User: What surface does this antibody Fv cover on its target, a helix-turn-helix protein from Lentisphaerota?

Target: MPHPIRHQTVVLIGKLLHPLTESNLIPFPEYREIIAQLKHLAAQGTPVPNVVPKLVDMNEAAQMLGVSLANFKKLEPQLPFKRKMVGHAVRFRNTDIIHYILASDESSQTE

Starting binder: VH: DVQLQESGPSLVKPSQTLSLTCSVTGDSISSSLWSWIRKFPGNRLEYMGYVFLLDLTHYNPSLKSRISITRDTSKNQYYLDLNSVTTEDTATYYCANSDSFYWGQGTLVTVSA VL: DIVLTQSPATLSVTPGNSVSLSCRASQSVSEYLHWYQQKSHESPRLLIKYNDILDSGIPSRFRGRGRGTRFRLSINSVETEDFGMYFCQQTQNPNFTFGGGTKLEIK

Co-folded model of the target and the binder:
């Protein structure tokens, strides 16, 4: 069950970890990367659910969006993710579809 | 192409606050680590501190509570305030991005009565 | 603070000869040691980052080597534009520190 990481929590983590950098227990460059990654994760809002990444065919992609295959073909040029070709077979990343389902058109968080 | 430019007074009287601005073009100050560094007469460099992501800051302990580094992301600027200056604070002051290693051209600040 | 001790303080060299500058840290800085050049009236210019990574646009005659507490900057066949001050800096600890510098001057 994903829980959002708040920006305030990232700030508190940064303040908590900083003394460990001053005592050389955590290299400062690693500290910077930790804070950057946590800030990025917090800006995405709700974390993506734990799913096994796989490639799905067009019929399964349509089912994930809750539309018919015919409607999926009409919508595909407008979708923000691209098809993948495996030989001649058309595939889609299930994680791209999930991100689309979870995405919001509302404003992103500020830093 | 990132550019940093220091601005502020070149002369400050003892006991006053030295206030400098760094104007940044070509990158956003809301990312990265943005630093102030000074060079004393005699070529000694001293790191003063930074402002980082989410306004996390750190200051050189030698400056204790005299220093404040802040930013204004809407202006893409960050600032140095150094309180209670003495003639020993006379130096060339640089702003710098400590992730990309770009430095401003520096500004000489003289503290004199 | 991690103290960086640079030696020699001054190094006189005839152009065409090679030199090596030393930076010693009072405790380990891993690979987080950087080298700058500063000429009169200019800002510091990065030469080498993370011990041995040559910055873009820096001539290959510059080379960094070291580990932990002992670092060297080598300049093969010094050219007239290489004269000036050289500083090391550590970023392992958030209290960044610089060495006292080595002045490279014409012999």
């Amino acid at each position: 069950m994903p829980h959002p990481i708040r920006h305030q929590t990232v700030v508190l983590i940064g303040k908590l970890l900083h003394p460990l950098t001053e005592s050389n227990l955590i290299p400062f460059p690693e500290y910077r990367e930790i804070i950057a990654q946590l800030k990025h994760l917090a800006a995405q809002g709700t974390p993506v659910p734990n799913v096994v990444p796989k490639l799905v065919d067009m019929n399964e992609a349509a089912q994930m969006l809750g539309v018919s295959l015919a409607n999926f073909k009409k919508l595909e040029p407008q979708l923000p993710f691209k098809r993948k070709m495996v030989g001649h077979a058309v595939r889609f990343r299930n994680t791209d579809i999930i991100h689309y389902i979870l995405a919001s058109d509302e404003s992103s968080q500020t830093e | 192409d990132v550019q940093l430019q220091e601005s502020g007074p070149s002369l400050v009287k003892p006991s006053q606050t030295l206030s400098l601005t760094c104007s940044v073009t070509g990158d956003s100050i809301s990312s990265s680590l943005w630093s102030w560094i000074r060079k004393f007469p005699g070529n000694r460099l001293e790191y003063m501190g930074y402002v980082f992501l989410l306004d996390l800051t750190h200051y050189n302990p030698s400056l204790k509570s005299r220093i404040s580094i802040t930013r204004d992301t809407s202006k893409n600027q960050y600032y140095l305030d150094l309180n209670s200056v003495t003639t020993e604070d006379t130096a060339t002051y640089y702003c710098a991005n400590s992730d990309s290693f770009y430095w401003g051209q520096g500004t000489l600040v003289t503290v004199s009565a | 603070d991690i103290v960086l001790t640079q030696s020699p303080a001054t190094l006189s060299v005839t152009p065409g000869n090679s030199v090596s500058l030393s930076c010693r840290a009072s405790q380990s800085v891993s690979e987080y040691l950087h080298w700058y050049q500063q000429k009169s009236h200019e800002s510091p210019r990065l030469l080498i980052k993370y011990n041995d990574i040559l910055d873009s646009g820096i001539p290959s005659r510059f080379r960094g080597r070291g580990r932990g507490t002992r670092f060297r900057l080598s300049i093969n066949s010094v050219e007239t534009e290489d004269f000036g001050m050289y500083f090391c800096q550590q970023t392992q600890n958030p209290n960044f520190t610089f060495g006292g510098g080595t002045k490279l001057e014409i012999k």

Reply: It covers two helical stretches and the loop between them, with hydrophobic Val11, Phe28 and Ile35 among polar His18, Glu22 and Arg32. Binder residues carry HC or LC for heavy or light chain, numbered sequentially along each; the rest are the target's. All structures and binding effects here are computed predictions, not laboratory measurements.

User: LC Asn93 hydrogen-bonds to Asn24 and the Glu22 backbone. Suppose someone swaps it for Ser. Is that an upgrade?

Reply: No, more of a predicted wash, so the start remains the running best. Ser bonds to the Thr21 and Glu22 backbones and rests against Asn24, apparently trading one polar arrangement for another.

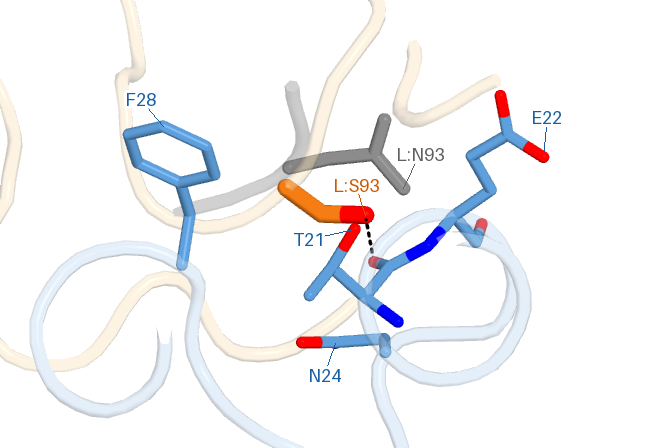
LC Asn93 to Ser near Thr21, Glu22 and Asn24, with the old side chain gray, the new orange and target residues blue. Only one of the repeated predictions is pictured each time, with dashes for its possible hydrogen bonds; the text goes by what most predictions agree on, which may be fewer bonds.

User: HC Leu33 lies against Phe28 and Arg32. Give me a call on HC Leu33 to Gln: keep, cut or indifferent?

Reply: Indifferent; predicted binding is flat, and Leu stays. Gln still touches Phe28 and hydrogen-bonds to Arg32, perhaps just offsetting the cost of burying an amide.

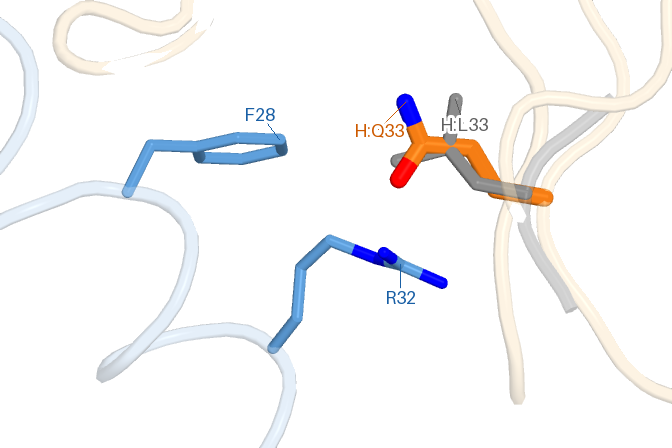
HC Leu33 to Gln beside Phe28 and Arg32.

User: HC Leu56 contacts Val11, Gly14 and Ile35. Is binding gained or reduced with HC Leu56 to Arg?

Reply: Sharply reduced in the prediction, with no reliable placement on the target. A long, positive side chain probably suits this nonpolar patch poorly, especially with Lys15 nearby.

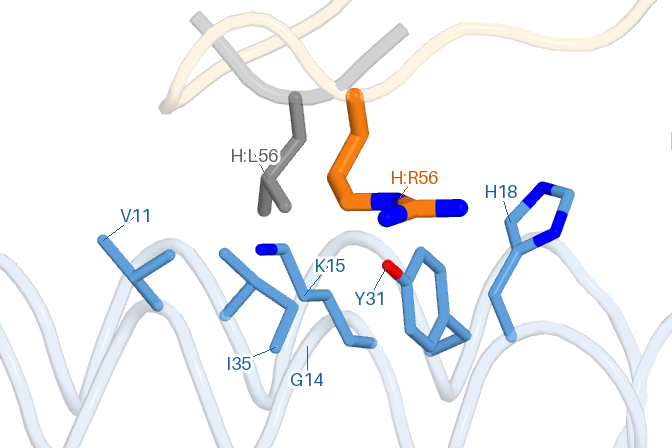
HC Leu56 to Arg near Val11, Gly14 and Ile35.

User: LC Pro94 sits against His18, Thr21, Glu22 and Phe28. Is the LC Pro94 to Leu variant worse than the running best?

Reply: No, it is predicted to bind better and becomes the running best. Leu keeps all but His18, and its backbone hydrogen-bonds to Asn24, possibly helped by losing proline's ring constraint. Heavy-chain contacts shift too: HC Asp55 forms a salt bridge with Lys15, while HC Leu54 leaves Val10. The gain may not be purely local.

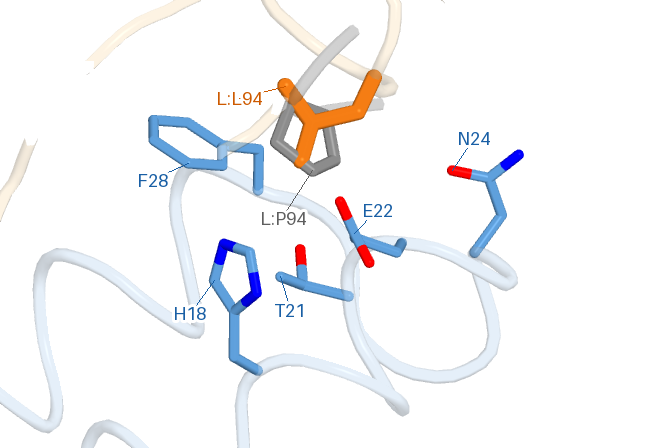
LC Pro94 to Leu among Thr21, Glu22, Asn24 and Phe28.

User: HC Leu56 now touches Lys15 and His18. Does HC Leu56 to Ile make a weaker binder?

Reply: No, a stronger one by prediction, and it is carried forward. Ile adds Gly14 to those contacts, though the HC Asp55 salt bridge disappears. Its branch near the backbone may fit the shallow spot that glycine leaves on the helix.

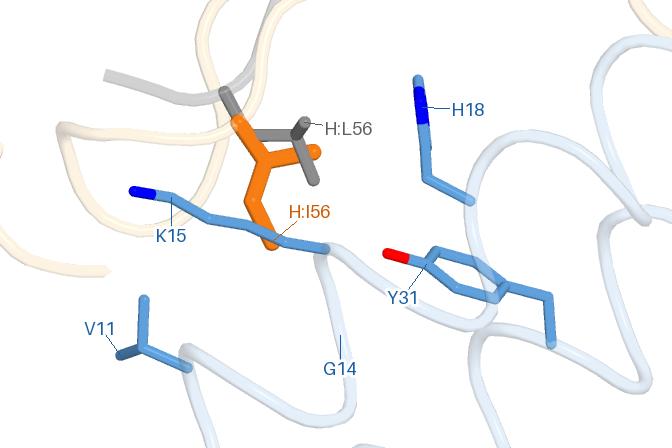
HC Leu56 to Ile against Gly14, Lys15 and His18.

User: HC Leu53 touches Val11 and Lys39; LC Asn93, Asn24; LC Leu94, Thr21 through Phe28's neighborhood; and LC Phe96, Phe28 itself. Would HC Leu53 to Lys, LC Asn93 to Ser, LC Leu94 to Val and LC Phe96 to Leu together be an upgrade?

Reply: No, a large predicted downgrade, leaving no dependable complex. The new Lys might repel Lys39, and smaller side chains might uncover Phe28, but the effects cannot be separated.

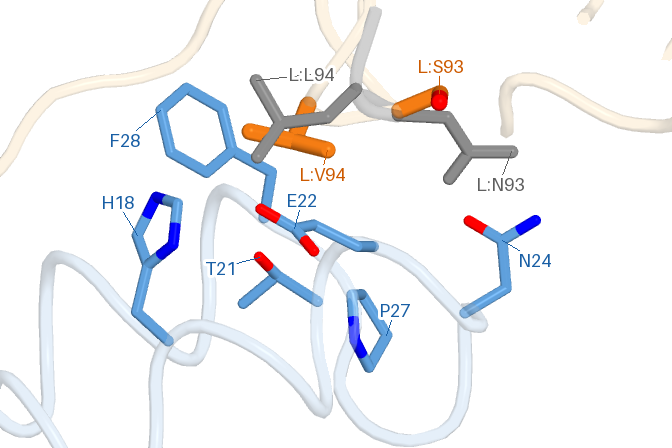
LC Leu94 to Val and LC Asn93 to Ser near Glu22, Asn24 and Phe28.

User: HC Leu33, HC Tyr50 and LC Leu94 all meet Phe28, HC Tyr50 also bonds to His18, and LC Tyr32 touches Pro29. Keep or cut HC Leu33 to Gly, HC Tyr50 to Ile, LC Tyr32 to Phe and LC Leu94 to Glu?

Reply: Cut; predicted binding worsens greatly, and the docking is uncertain. Plausibly the set strips packing from Phe28 while putting a negative charge beside Glu22.

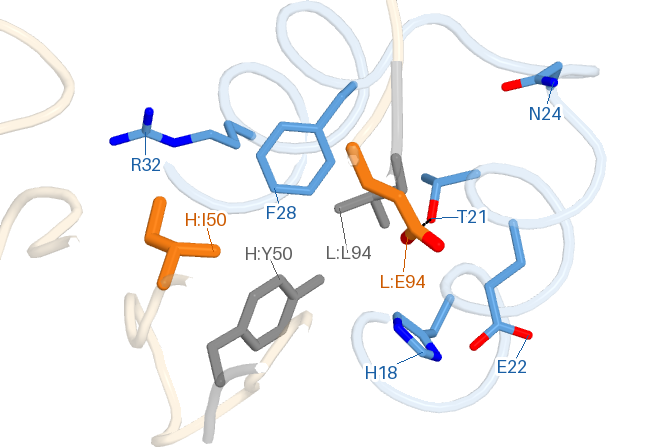
LC Leu94 to Glu and HC Tyr50 to Ile near His18, Glu22 and Phe28.

User: LC Thr91 only grazes Phe28 and Pro29. Is binding gained or reduced by LC Thr91 to Ile with HC Tyr50 to Leu, LC Tyr32 to Phe and LC Leu94 to Gln?

Reply: Much reduced, the model predicts, without a trustworthy binding position. Leu cannot make tyrosine's hydrogen bond to His18, one possible cause among several.

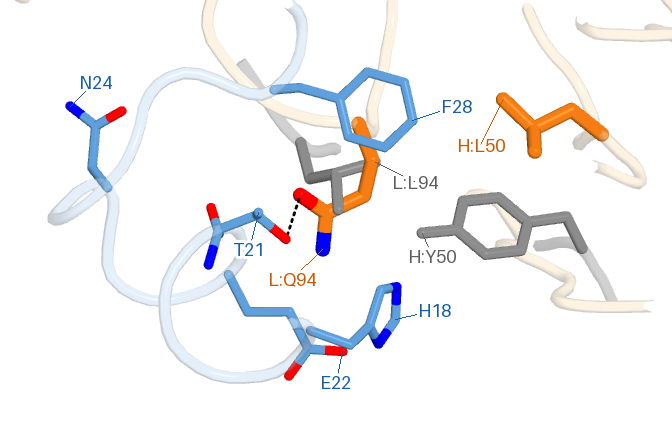
LC Leu94 to Gln and HC Tyr50 to Leu near His18, Thr21 and Phe28.

User: Take HC Tyr50 to Ile and HC Ile56 to Met, both at His18, plus LC Thr91 to His near Phe28 and LC Asn93 to Gln at Asn24. Is that variant worse?

Reply: Yes, far worse in the prediction, with no settled arrangement. Changing two of His18's partners together may be responsible, though neither is isolated here.

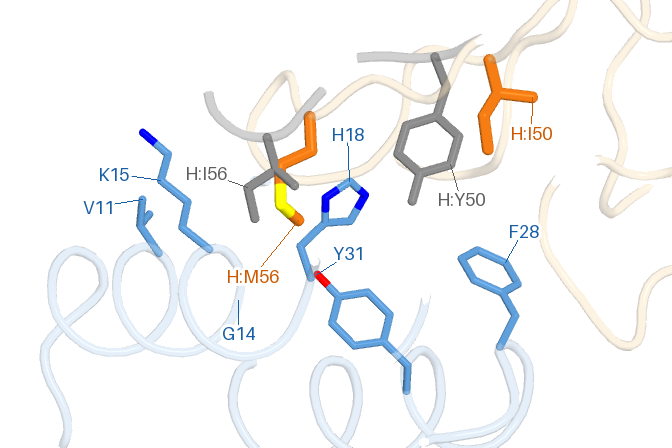
HC Ile56 to Met and HC Tyr50 to Ile around Gly14, His18 and Phe28.

User: LC Phe96 contacts only Phe28. Does LC Phe96 to Tyr weaken the binder?

Reply: Yes, it is predicted to be much weaker, and no convincing complex emerges. The only addition is a hydroxyl, suggesting a snug, nonpolar space.

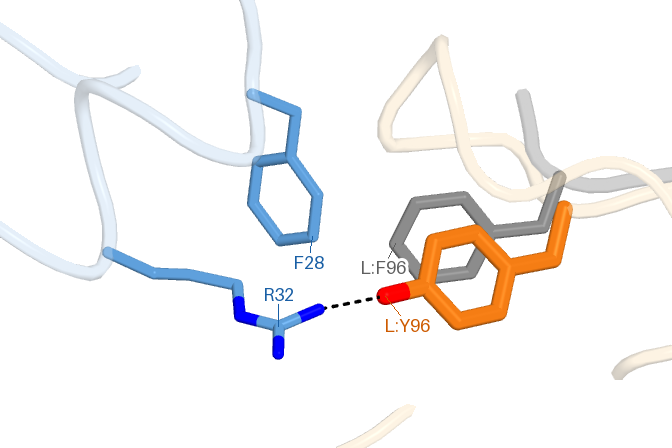
LC Phe96 to Tyr near Phe28 and Arg32.

User: HC Ser31 brushes Lys39; HC Phe52 lies on Tyr31, Arg32 and Ile35; HC His58 bonds to Glu22; and LC Asn93 touches Asn24. Suppose we try HC Ser31 to Asp, HC Phe52 to Tyr, HC His58 to Phe and LC Asn93 to Ser. An upgrade?

Reply: No, a predicted wash, so none is adopted. Asp forms a salt bridge with Lys39, Tyr hydrogen-bonds to Arg32 and Ser to Asn24, while Phe merely rests on Glu22. The new bonds may only repay the lost one and the water they displace.

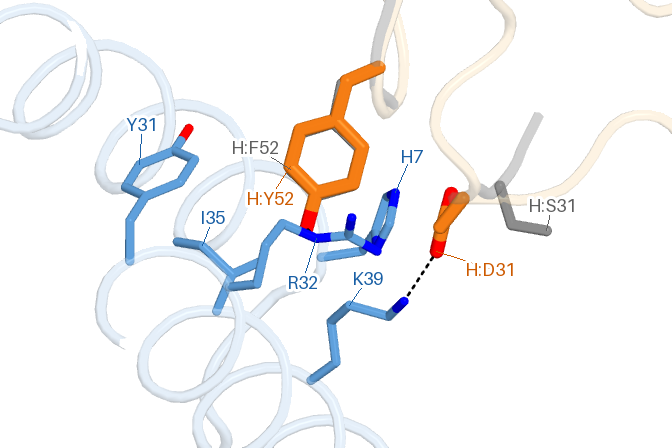
HC Phe52 to Tyr and HC Ser31 to Asp near Arg32, Ile35 and Lys39.

User: Back at the Phe28 contact, what is the call on LC Phe96 to Met?

Reply: Cut; modelled binding falls steeply. Met still reaches Phe28, but LC Gln92 loses its backbone bond to that residue and HC His58 its bond to Glu22. Taken with the Tyr result, this suggests the site needs phenylalanine's particular shape.

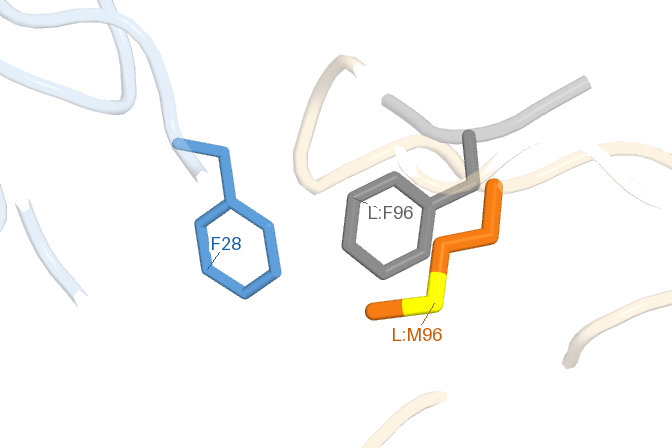
LC Phe96 to Met beside Phe28.

User: HC Tyr50 touches Phe28 and His18, hydrogen-bonding to the latter. Is binding gained or reduced with HC Tyr50 to Met?

Reply: Greatly reduced, as computed. Met retains Phe28 but loses His18 entirely. Tyrosine's ring and hydroxyl likely tie the two together, consistent with the poor combinations containing Ile or Leu here.

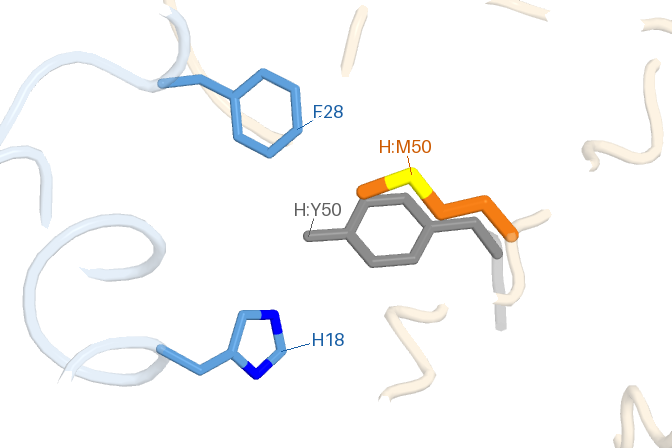
HC Tyr50 to Met beside His18 and Phe28.

User: HC Ile56 covers Gly14, Lys15 and His18, HC Thr57 skims His18 and Glu22, and LC Leu94 and LC Phe96 meet Phe28. Is a variant with HC Ile56 to Trp, HC Thr57 to Phe, LC Leu94 to Arg and LC Phe96 to Tyr worse?

Reply: Yes, predicted to be far worse, with no credible docking. LC Phe96 to Tyr does comparable damage alone, so little can be inferred about the others.

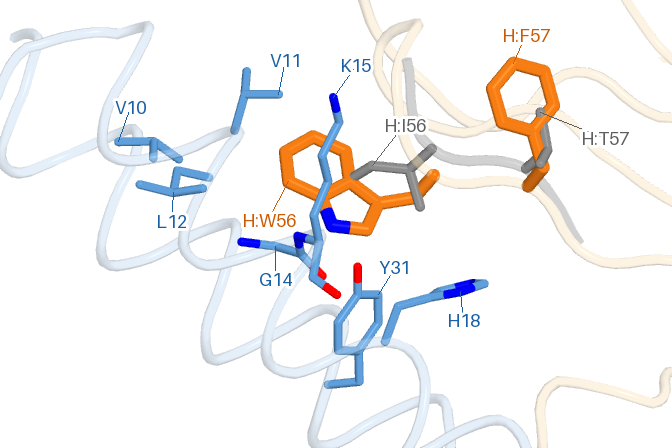
HC Ile56 to Trp and HC Thr57 to Phe near Gly14, Lys15 and His18, overlaid on the earlier design's pose.

User: HC Leu53 touches Val11 and Lys39, HC Leu54 has no stable contact, LC Gln92 bonds backbone to backbone with Phe28, and LC Asn93 touches Asn24. Do HC Leu53 to Thr, HC Leu54 to Phe, LC Gln92 to Tyr and LC Asn93 to Ser make a weaker binder?

Reply: No, a stronger one in the prediction, and all are carried forward. Thr hydrogen-bonds to Lys39, and Phe spreads across His7, Val10, Val11 and Lys39. Tyr keeps the backbone bond while covering Pro27 and Pro29, and Ser bonds to Asn24. The rings plausibly bury more nonpolar surface at both ends of the site, but no single mutation can take the credit.

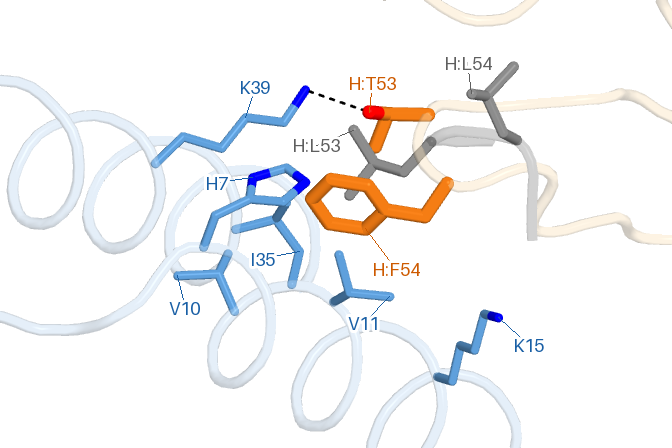
HC Leu54 to Phe and HC Leu53 to Thr near His7, Val10, Val11 and Lys39.

User: Which design is best overall?

Reply: That variant, which also carries LC Pro94 to Leu and HC Leu56 to Ile. It is predicted to bind far better than the start, with a confidently modelled interface.

Final binder: VH: DVQLQESGPSLVKPSQTLSLTCSVTGDSISSSLWSWIRKFPGNRLEYMGYVFTFDITHYNPSLKSRISITRDTSKNQYYLDLNSVTTEDTATYYCANSDSFYWGQGTLVTVSA VL: DIVLTQSPATLSVTPGNSVSLSCRASQSVSEYLHWYQQKSHESPRLLIKYNDILDSGIPSRFRGRGRGTRFRLSINSVETEDFGMYFCQQTYSLNFTFGGGTKLEIK

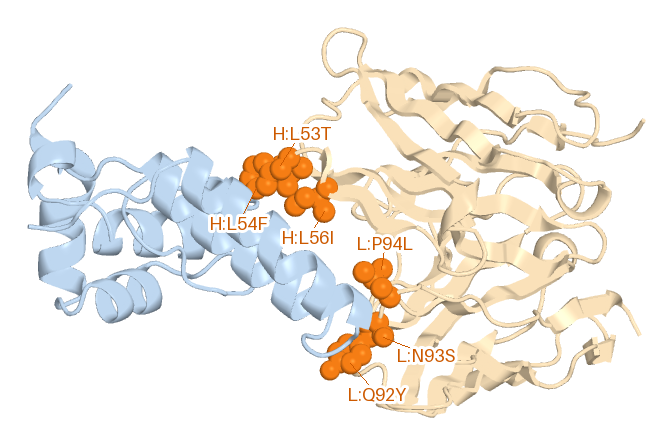
The whole final complex, target pale blue and binder pale orange, with side chains that differ from the start as orange spheres.

User: What does this target want from a binder?

Reply: The predictions favor enclosing Phe28 with LC Phe96, LC Leu94 and HC Tyr50, whose hydroxyl also holds His18. They favor compact, branched HC Ile56 over Gly14 and, as a set, aromatic HC Phe54 and LC Tyr92 at the edges with small, polar HC Thr53 and LC Ser93. HC Asp99 pairs with Arg32 from the start, though no variant tests it.

HC position 33 accepts Leu or Gln, and LC position 93 Asn or Ser. The predictions argue against replacing HC Tyr50 or LC Phe96, putting Arg at HC position 56, or counting on extra polar bonds alone to improve binding.